# Mutating a nanobody against a phytoplasma DUF2963 protein

The target is a DUF2963 domain-containing protein from Strawberry lethal yellows phytoplasma.

Target sequence: MNYQKTFYYLDGKTKRFVVEYYPDGKLNKATWFHKDGKTINCIIEYNPKTGKKTKYTKYNPDGTVFNEIYYNPNGSIKTTKKILIIHKKTYPK

Starting nanobody, numbered sequentially along the chain: EVQLVESGGGLVQTGDSLRLSCAASGSISTFMEIAWFRQAPGKQRELVARVFIFGITDYADFAKVRFTISRDTAKQTVYLQMSSLRPEDTAVYYCAVTGGRYDYWGQGTQVTVSS

Folding the sequences together gives this model.
């Protein structure tokens, strides 16, 4: 089945990214962390046949999705989906 | 299976430069992590430099200024360019493919730096 490997910064302790491989060793996805080694920054998914990106997902600090980018087979951007919530409080202080 | 063969080691003087080569039996553009390690007598093996498939490179503190890792995908070869060599750089240098299902190591090449 698929397997994962964790890669660290040179301190050997702070997670940098986690890669998931298909059983044949081809890249399935990579999860990138912020410098704290705990908060997910983004996830990149790959086509096992071409090795090219298929999807990029950026996360907000609270773990919700900020945006998604979908890629064509040639590596160009196909679609961008942004989830941006801006709340302006007008209540008295 | 991947075979790795290091070359370019030898005896040099303090301040000299030396380029190590690591020839791979497979396409180096597919390896998640290719690295140079070194091991001096009586010491633990330590990372010198690495390059990820994503293009990111890392260097140990002692290597940041003086050493450069590079790839030649046409020749399936990884290089370690070493400059301003010092006696404390004396070690066996190993090329490795790591970060996949299996780790593969070369046999090592000796670098000796005299004062």
């Amino acid at each position: 089945m698929n397997y994962q490997k964790t890669f660290y910064y040179l301190d050997g302790k702070t997670k940098r990214f986690v890669v998931e491989y298909y059983p044949d060793g081809k890249l399935n996805k990579a999860t990138w962390f912020h410098k704290d080694g705990k908060t997910i920054n983004c996830i990149i998914e790959y086509n096992p046949k071409t090795g090219k990106k298929t999807k990029y997902t950026k996360y907000n600090p609270d773990g919700t999705v900020f945006n998604e980018i979908y890629y064509n087979p040639n590596g160009s951007i196909k679609t961008t989906k942004k989830i941006l919530i801006i709340h302006k409080k007008t209540y008295p202080k | 299976e991947v075979q790795l063969v290091e070359s370019g080691g030898g005896l040099v003087q303090t301040g000299d430069s030396l380029r190590l080569s690591c020839a791979a039996s497979g396409s180096i553009s597919t390896f998640m992590e290719i690295a140079w390690f070194r091991q001096a007598p009586g010491k633990q093996r330590e990372l010198v430099a690495r390059v990820f498939i994503f293009g990111i490179t890392d260097y140990a503190d002692f290597a940041k200024v003086r050493f450069t890792i590079s790839r030649d995908t046409a020749k399936q070869t990884v290089y370690l360019q070493m400059s301003s060599l010092r006696p404390e750089d004396t070690a066996v240098y190993y090329c490795a493919v790591t970060g996949g299902r299996y780790d593969y190591w070369g046999q090592g090449t000796q670098v000796t730096v005299s004062s």

All structures and effects on binding described here come from computation, not experiment.

Candidate 1. F52H/F54N/G99M/G100S replaces two CDR2 phenylalanines, which between them touch the target's F7, F17, L27 and W32, and two CDR3 glycines, whose backbones hydrogen-bond to its Y21 and K5. Predicted binding is far weaker, so the starting design remains the current lead. No reliable binding mode emerges. Polar groups may suit that greasy patch poorly, but any of the mutations could be responsible.

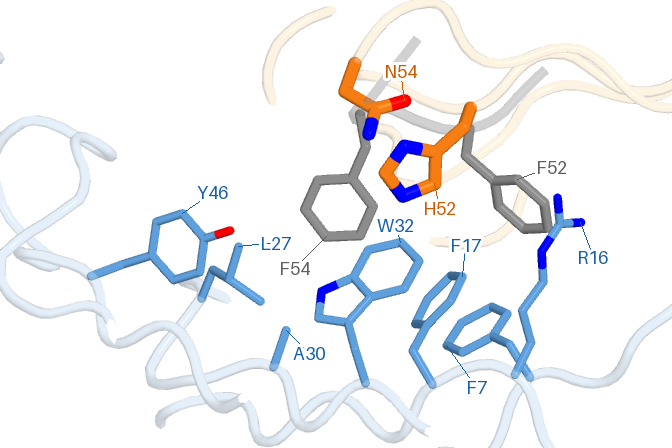
F54N and F52H overlaid on the earlier pose near target F7, F17 and W32, with old side chains gray, new ones orange and target residues blue. Here and below, any dashes link polar atoms that lie close in one sampled model; the discussion ignores those that don't recur across predictions.

Candidate 2. R101T shortens a CDR3 arginine that rests against target Y3. The mutation is predicted to destabilize the complex and is dropped. The nanobody's placement becomes uncertain, perhaps because threonine lacks the reach to cover the ring as arginine does.

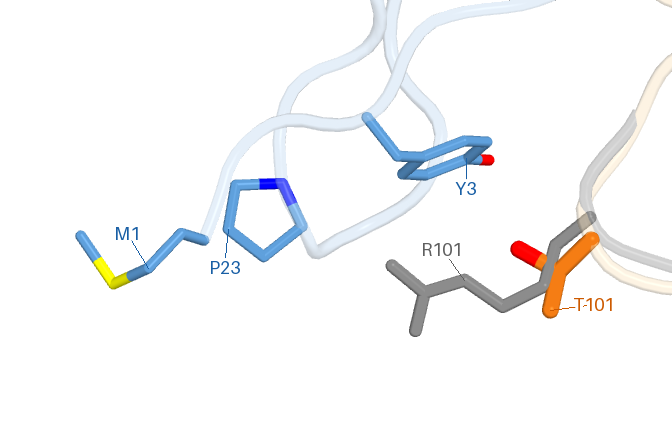
R101T overlaid on the earlier pose, beside target Y3 and P23.

Candidate 3. R50W/F52Y/I56F/Y59I reworks CDR2. R50 hydrogen-bonds to the backbone of target Y8, despite the like charge of R16 nearby. F52 meets the target's F7 and F17, I56 its W32, and Y59 grazes its L10. The set is predicted to be severely damaging and is discarded. With no dependable model of the complex, crowding and a lost hydrogen bond are only guesses.

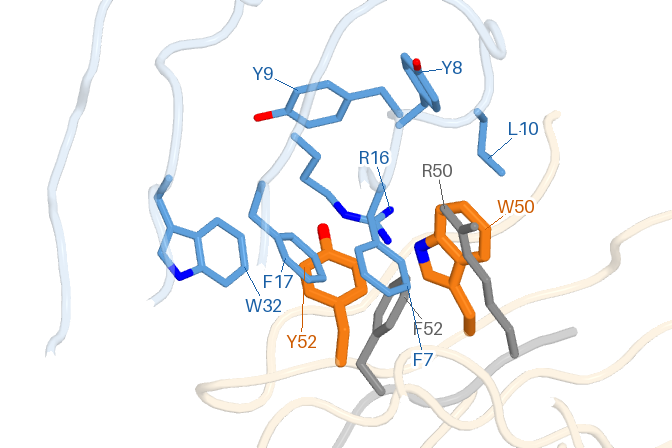
R50W and F52Y near target F7, Y8, R16 and F17.

Candidate 4. D58S/Y59K/G99T/G100T alters both CDR3 glycines, the neighboring Y59 and D58 of CDR2, and with D58 a salt bridge to target R16 and a contact with L10. This candidate is predicted to bind much more weakly, leaving the current lead in place. Its position is unresolved. Serine cannot supply the negative charge, and branched threonines may restrict the loop.

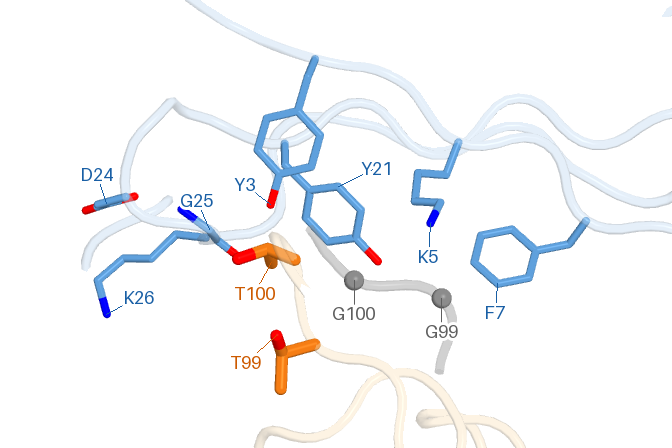
G100T and G99T overlaid on the earlier pose, near target K5 and Y21.

Candidate 5. R101G removes the CDR3 side chain lying against target Y3. Predicted binding is far weaker, and arginine stays. The model settles on no clear arrangement, but the larger penalty than with threonine suggests that even a small side chain helps, by supplying surface or limiting flexibility.

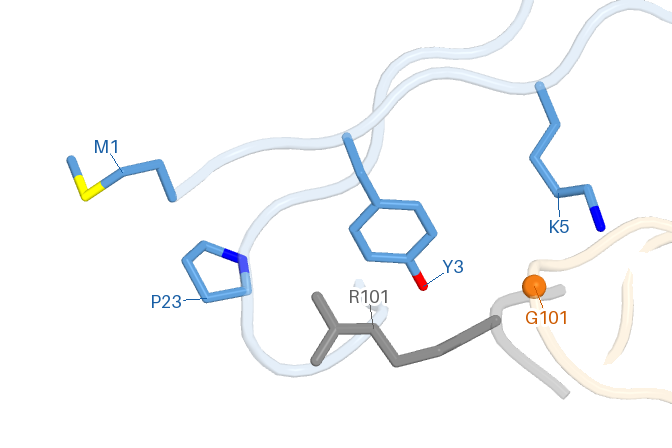
R101G overlaid on the earlier pose, near target Y3 and P23.

Candidate 6. R101V puts a small hydrophobic residue in place of the same arginine beside target Y3. It is predicted to be damaging and is not kept. The contacts cannot be read with confidence. Valine resembles threonine in both shape and outcome, hinting that length matters more than polarity in this version of the loop.

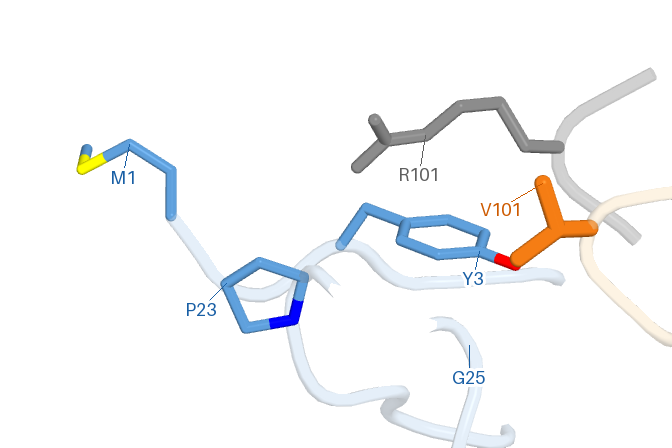
R101V with target Y3, P23 and G25.

Candidate 7. D58W swaps the CDR2 aspartate that touches target L10 and pairs with R16 for a bulky aromatic. The complex is predicted to be greatly destabilized, so D58 remains. No trustworthy geometry results. This lone mutation shows that the position matters, though lost charge and added bulk are both plausible causes.

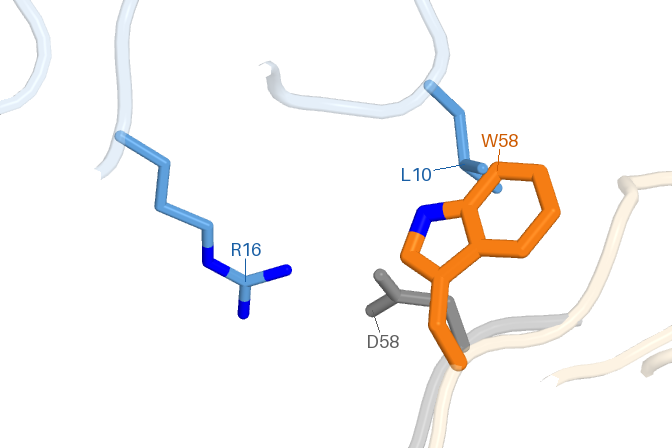
D58W overlaid on the earlier pose, beside target L10 and R16.

Candidate 8. I56L/Y59D/G99R/D103P spans CDR2 and CDR3. I56 leans on target W32, G99 bonds to Y21, and Y59 and D103 brush L10 and K5, respectively. The candidate is predicted to bind far more weakly and is set aside. Proline could distort CDR3, but the docking is too uncertain to single out a cause.

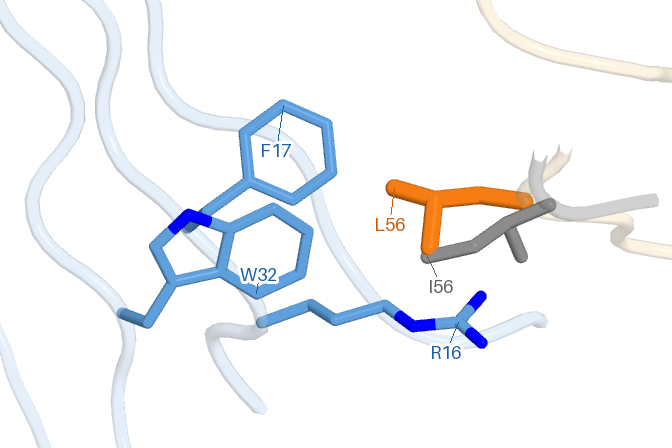
I56L overlaid on the earlier pose, near target F17 and W32.

Candidate 9. F54W enlarges the CDR2 ring that sits against target F17, L27 and W32. It is predicted to be highly advantageous and becomes the current lead. Tryptophan keeps F17 and W32, exchanges L27 for A30, and hydrogen-bonds to target Y46, while nanobody M32 loses touch with Y21. The indole probably suits this part of the sheet because it offers both a broad hydrophobic face and an NH donor, which phenylalanine lacks.

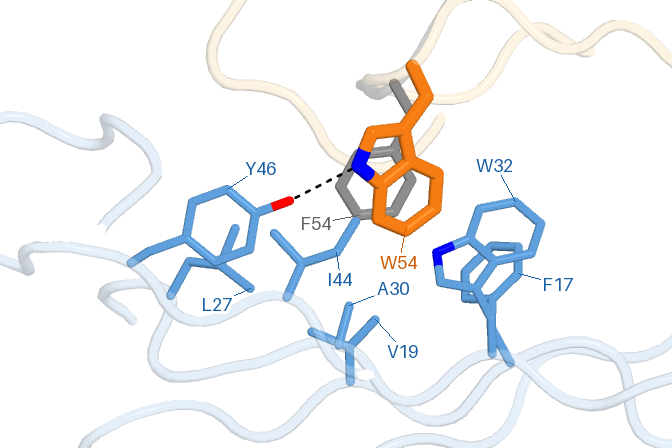
F54W among target F17, A30, W32 and Y46.

Candidate 10. I56V/G99R/G100Y/R101S trims the residue against target W32 and rewrites part of CDR3. In the current lead, G99 and G100 bond to the target's Y21 and K5, while R101 lies against Y3 and hydrogen-bonds with Y3 and P23. The combination is predicted to be tolerated, with essentially no change, and is not adopted. V56 still reaches W32, R99 finds no lasting partner, and S101 makes only glancing contacts. Y100 takes over the backbone bond to Y21 and touches G25, which may offset the losses.

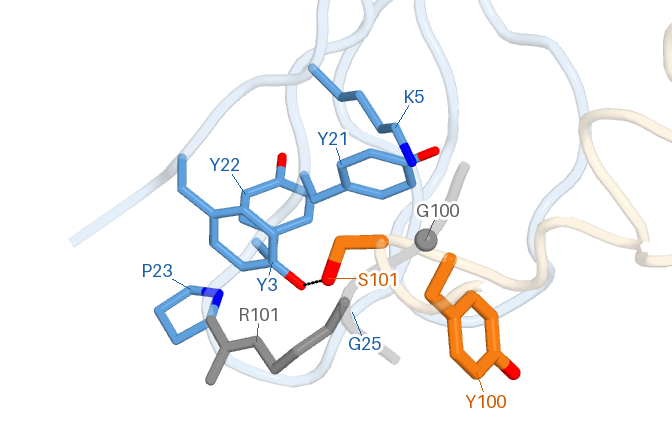
R101S and G100Y near target Y3, K5, Y21 and G25.

Candidate 11. M32V/W54F/I56D/T98V changes CDR1's M32, which touches target F7, V19 and L27, along with W54, I56 beside target W32, and the largely unengaged T98. Predicted binding is weaker, and the current lead stands. V32 trades L27 for F17, D56 forms a salt bridge with R16, and V98 skims F7. However, F54 cannot bond to Y46, and nanobody F52 slips from F7 toward R16. Undoing the tryptophan likely contributes, and the new salt bridge does not rescue the set.

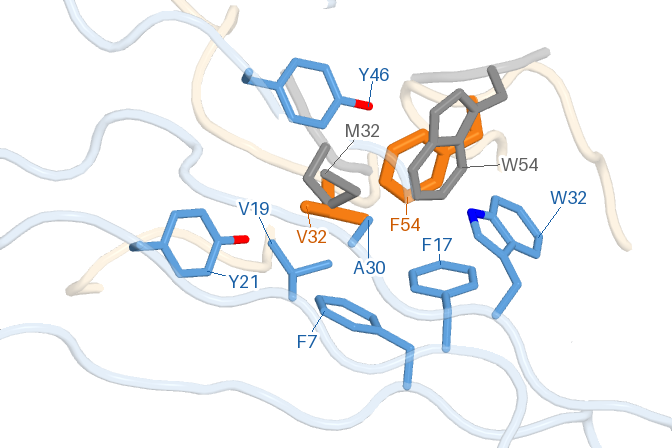
W54F and M32V with target F7, F17, V19, W32 and Y46.

Candidate 12. R50T/Y59V/G99W/R101I replaces the arginines that bond to the backbones of target Y8 and P23, plus Y59 near L10 and G99 at Y21. These mutations are predicted to destabilize the complex severely, and none is retained. The binding mode is unclear, although neither threonine nor isoleucine could readily reproduce arginine's long-reaching hydrogen bonds.

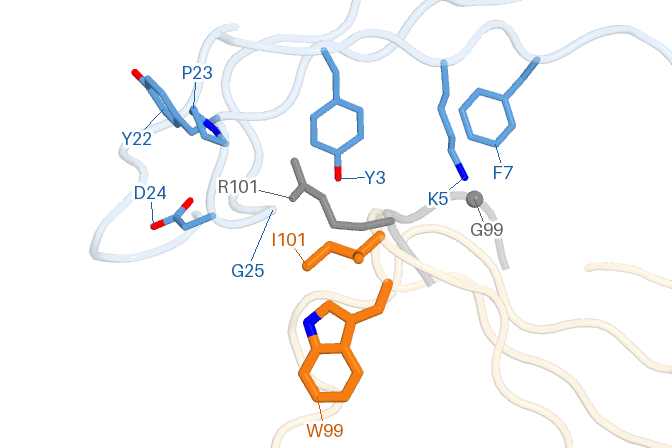
R101I and G99W overlaid on the earlier pose, near target Y3, K5 and P23.

Candidate 13. W54F/D58V/Y59L/G99A alters the residues bonded to target Y46, R16 and Y21, as well as the light contact with L10. It is predicted to bind much more weakly and is abandoned. No convincing complex is modelled. Giving up both the indole and the acidic side chain is a reasonable explanation, given candidates 7 and 9.

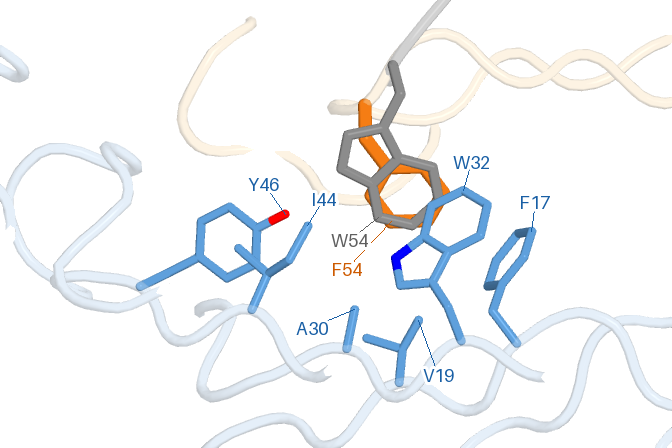
W54F near target F17, W32 and Y46.

Candidate 14. R101T returns, now alongside W54, replacing the arginine that engages target Y3 and P23. Predicted binding is weaker, so the current lead holds. Threonine hydrogen-bonds to Y3 but no longer lies against it or reaches P23, consistent with a side chain too short for this loop arrangement.

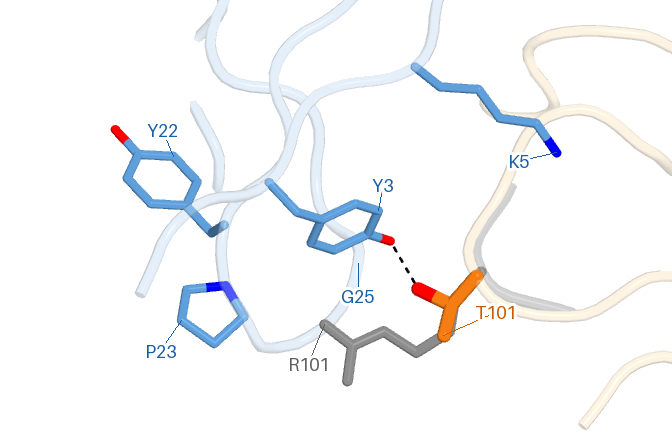
R101T beside target Y3 and P23.

Candidate 15. G100I adds a branched side chain to the CDR3 glycine whose backbone bonds to target K5. The mutation is predicted to be damaging and is left behind. Isoleucine touches Y3, Y21 and G25, but the K5 bond disappears, as do the backbone bonds from G99 to Y21 and R101 to Y3. Since tyrosine is tolerated in candidate 10, the trouble may be branching or the surrounding sequence, rather than size alone.

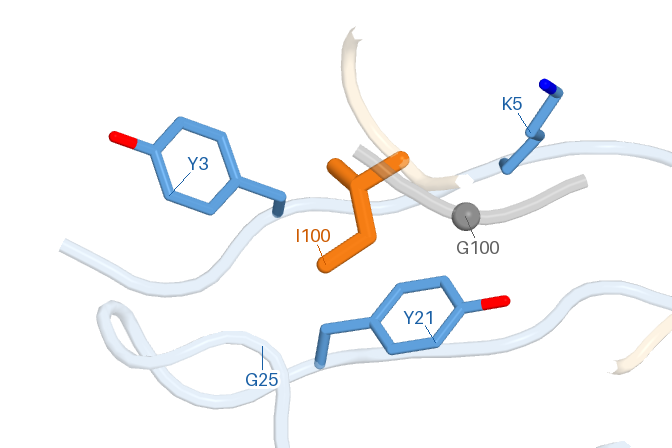
G100I among target Y3, K5, Y21 and G25.

Candidate 16. F52R puts a positive charge in place of the CDR2 ring against target F7 and F17. The nanobody is predicted to bind far more weakly, and F52 stays. Arginine only grazes Y8, and the whole binder shifts: its M32 leaves target F7, V19 and L27, while its F31 moves onto F17, V19 and L27. The phenylalanine apparently helps seat the nanobody on the hydrophobic sheet.

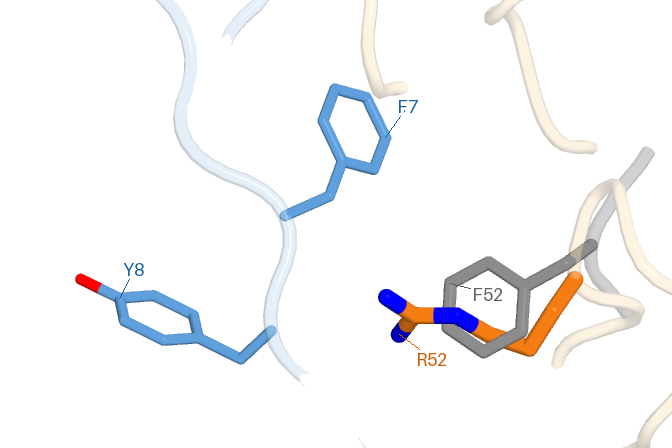
F52R near target F7 and Y8, with the old binder overlaid on the new pose.

Candidate 17. M32V/T57I/G99Y/R101T touches all three CDRs. M32 meets target F7, V19 and L27, T57 has no regular partner, G99 bonds to Y21, and R101 engages Y3 and P23. The set is predicted to stabilize the complex and becomes the current lead. V32 touches F7, V19 and Y21, and T101 nestles against Y3, Q4 and Y21. Y99 only brushes D24 and G25, and I57 stays unengaged. G100's backbone bond switches from K5 to Y21, while nanobody E33, W54 and I56 pick up F7, V19 and F17, respectively. R101T alone is predicted to be damaging, so a resettled interface probably accommodates it here, and no single mutation can take the credit.

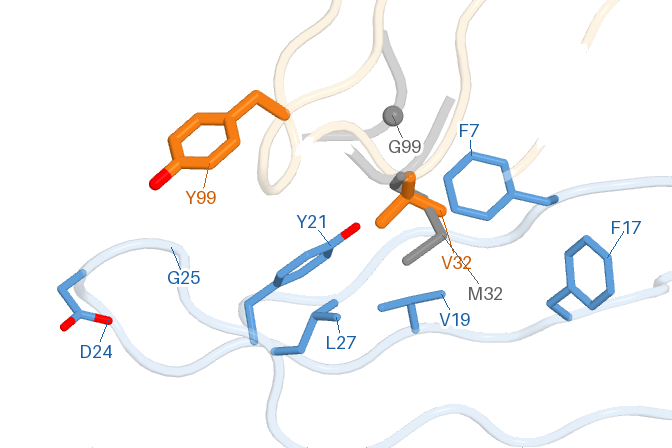
M32V and G99Y with target F7, V19, Y21, D24 and G25.

Candidate 18. T98V replaces a hydroxyl with a methyl on a CDR3 residue now lying against target K5 and F7. It is predicted to be tolerated, without a real gain, so the current lead keeps threonine. Valine preserves both contacts, suggesting that shape matters more than the hydroxyl. Nanobody V32 gains F17, while the contacts just acquired by E33, W54 and I56 fade.

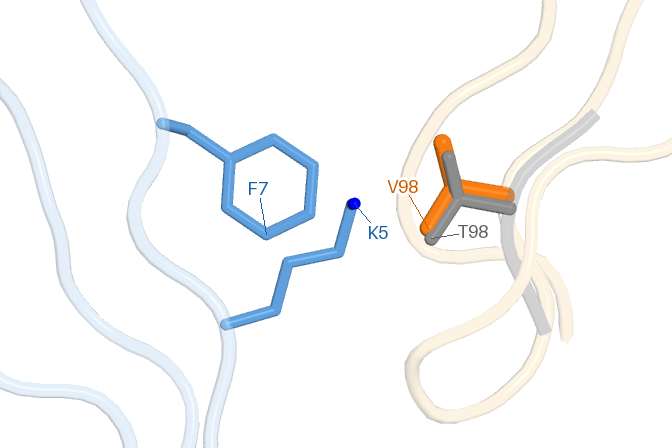
T98V beside target K5 and F7.

Candidate 19. W54F/T98P/Y99R/T101R changes the tryptophan bonded to target Y46, T98 against K5 and F7, Y99 near D24 and G25, and T101 against Y3, Q4 and Y21. Predicted binding is weaker, and the set is not carried forward. F54 loses V19, I44 and Y46, P98 hardly reaches F7, and nanobody D103 loses its salt bridge to K5. R99 engages K5, F7 and Y21, and R101 regains P23, but these gains apparently fall short.

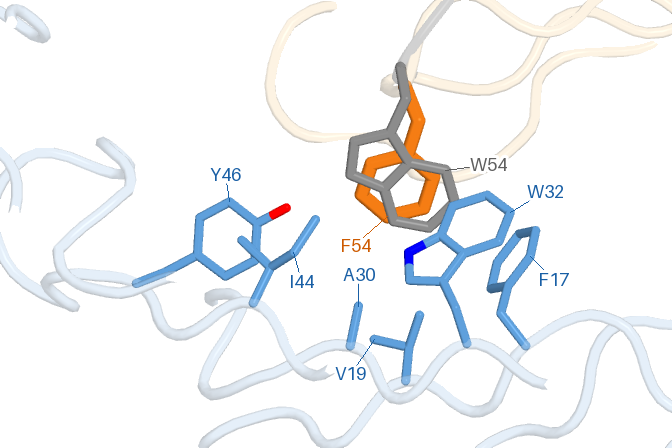
W54F among target F17, V19, W32, I44 and Y46.

The best design overall is candidate 17, which carries M32V/F54W/T57I/G99Y/R101T. It has a confidently modelled interface and is predicted to bind far more tightly than the starting nanobody.

Final sequence: EVQLVESGGGLVQTGDSLRLSCAASGSISTFVEIAWFRQAPGKQRELVARVFIWGIIDYADFAKVRFTISRDTAKQTVYLQMSSLRPEDTAVYYCAVTYGTYDYWGQGTQVTVSS

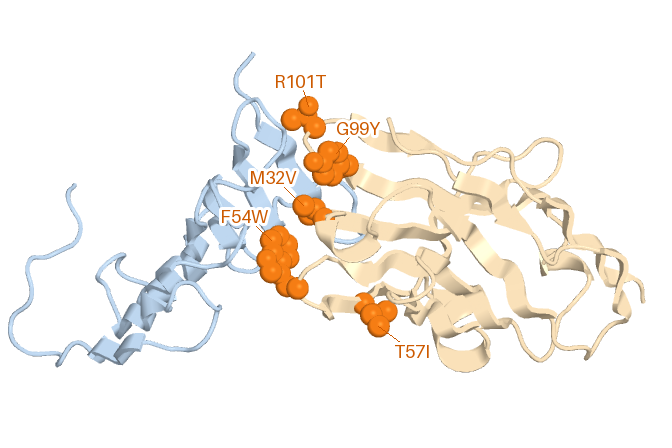
The final complex, with the target pale blue, the binder pale orange and side chains that differ from the start as orange spheres.

The predictions favor a binder that covers the target's aromatic sheet with hydrophobic side chains. The clearest preference is tryptophan at binder position 54, spanning target F17, V19, A30, W32 and I44 and hydrogen-bonding to Y46. Beside it, phenylalanine at 52 covers F7 and F17, while aliphatic residues at 32 and 56 meet F7/V19/Y21 and F17/W32, respectively.

Around that patch, the favored design keeps polar partners: D58 for target R16, D103 for K5 and R50 for the Y8 backbone, although the last two are only ever changed in combinations. In CDR3, threonine or valine fits position 98, and glycine at 100 allows a backbone bond to the target. Position 101 should engage Y3, with arginine favored in the original loop and threonine working in the company of candidate 17's other mutations.

The predictions argue against arginine at 52, reverting 54 to phenylalanine, tryptophan in place of the acid at 58, isoleucine at 100, and shortening R101 on its own.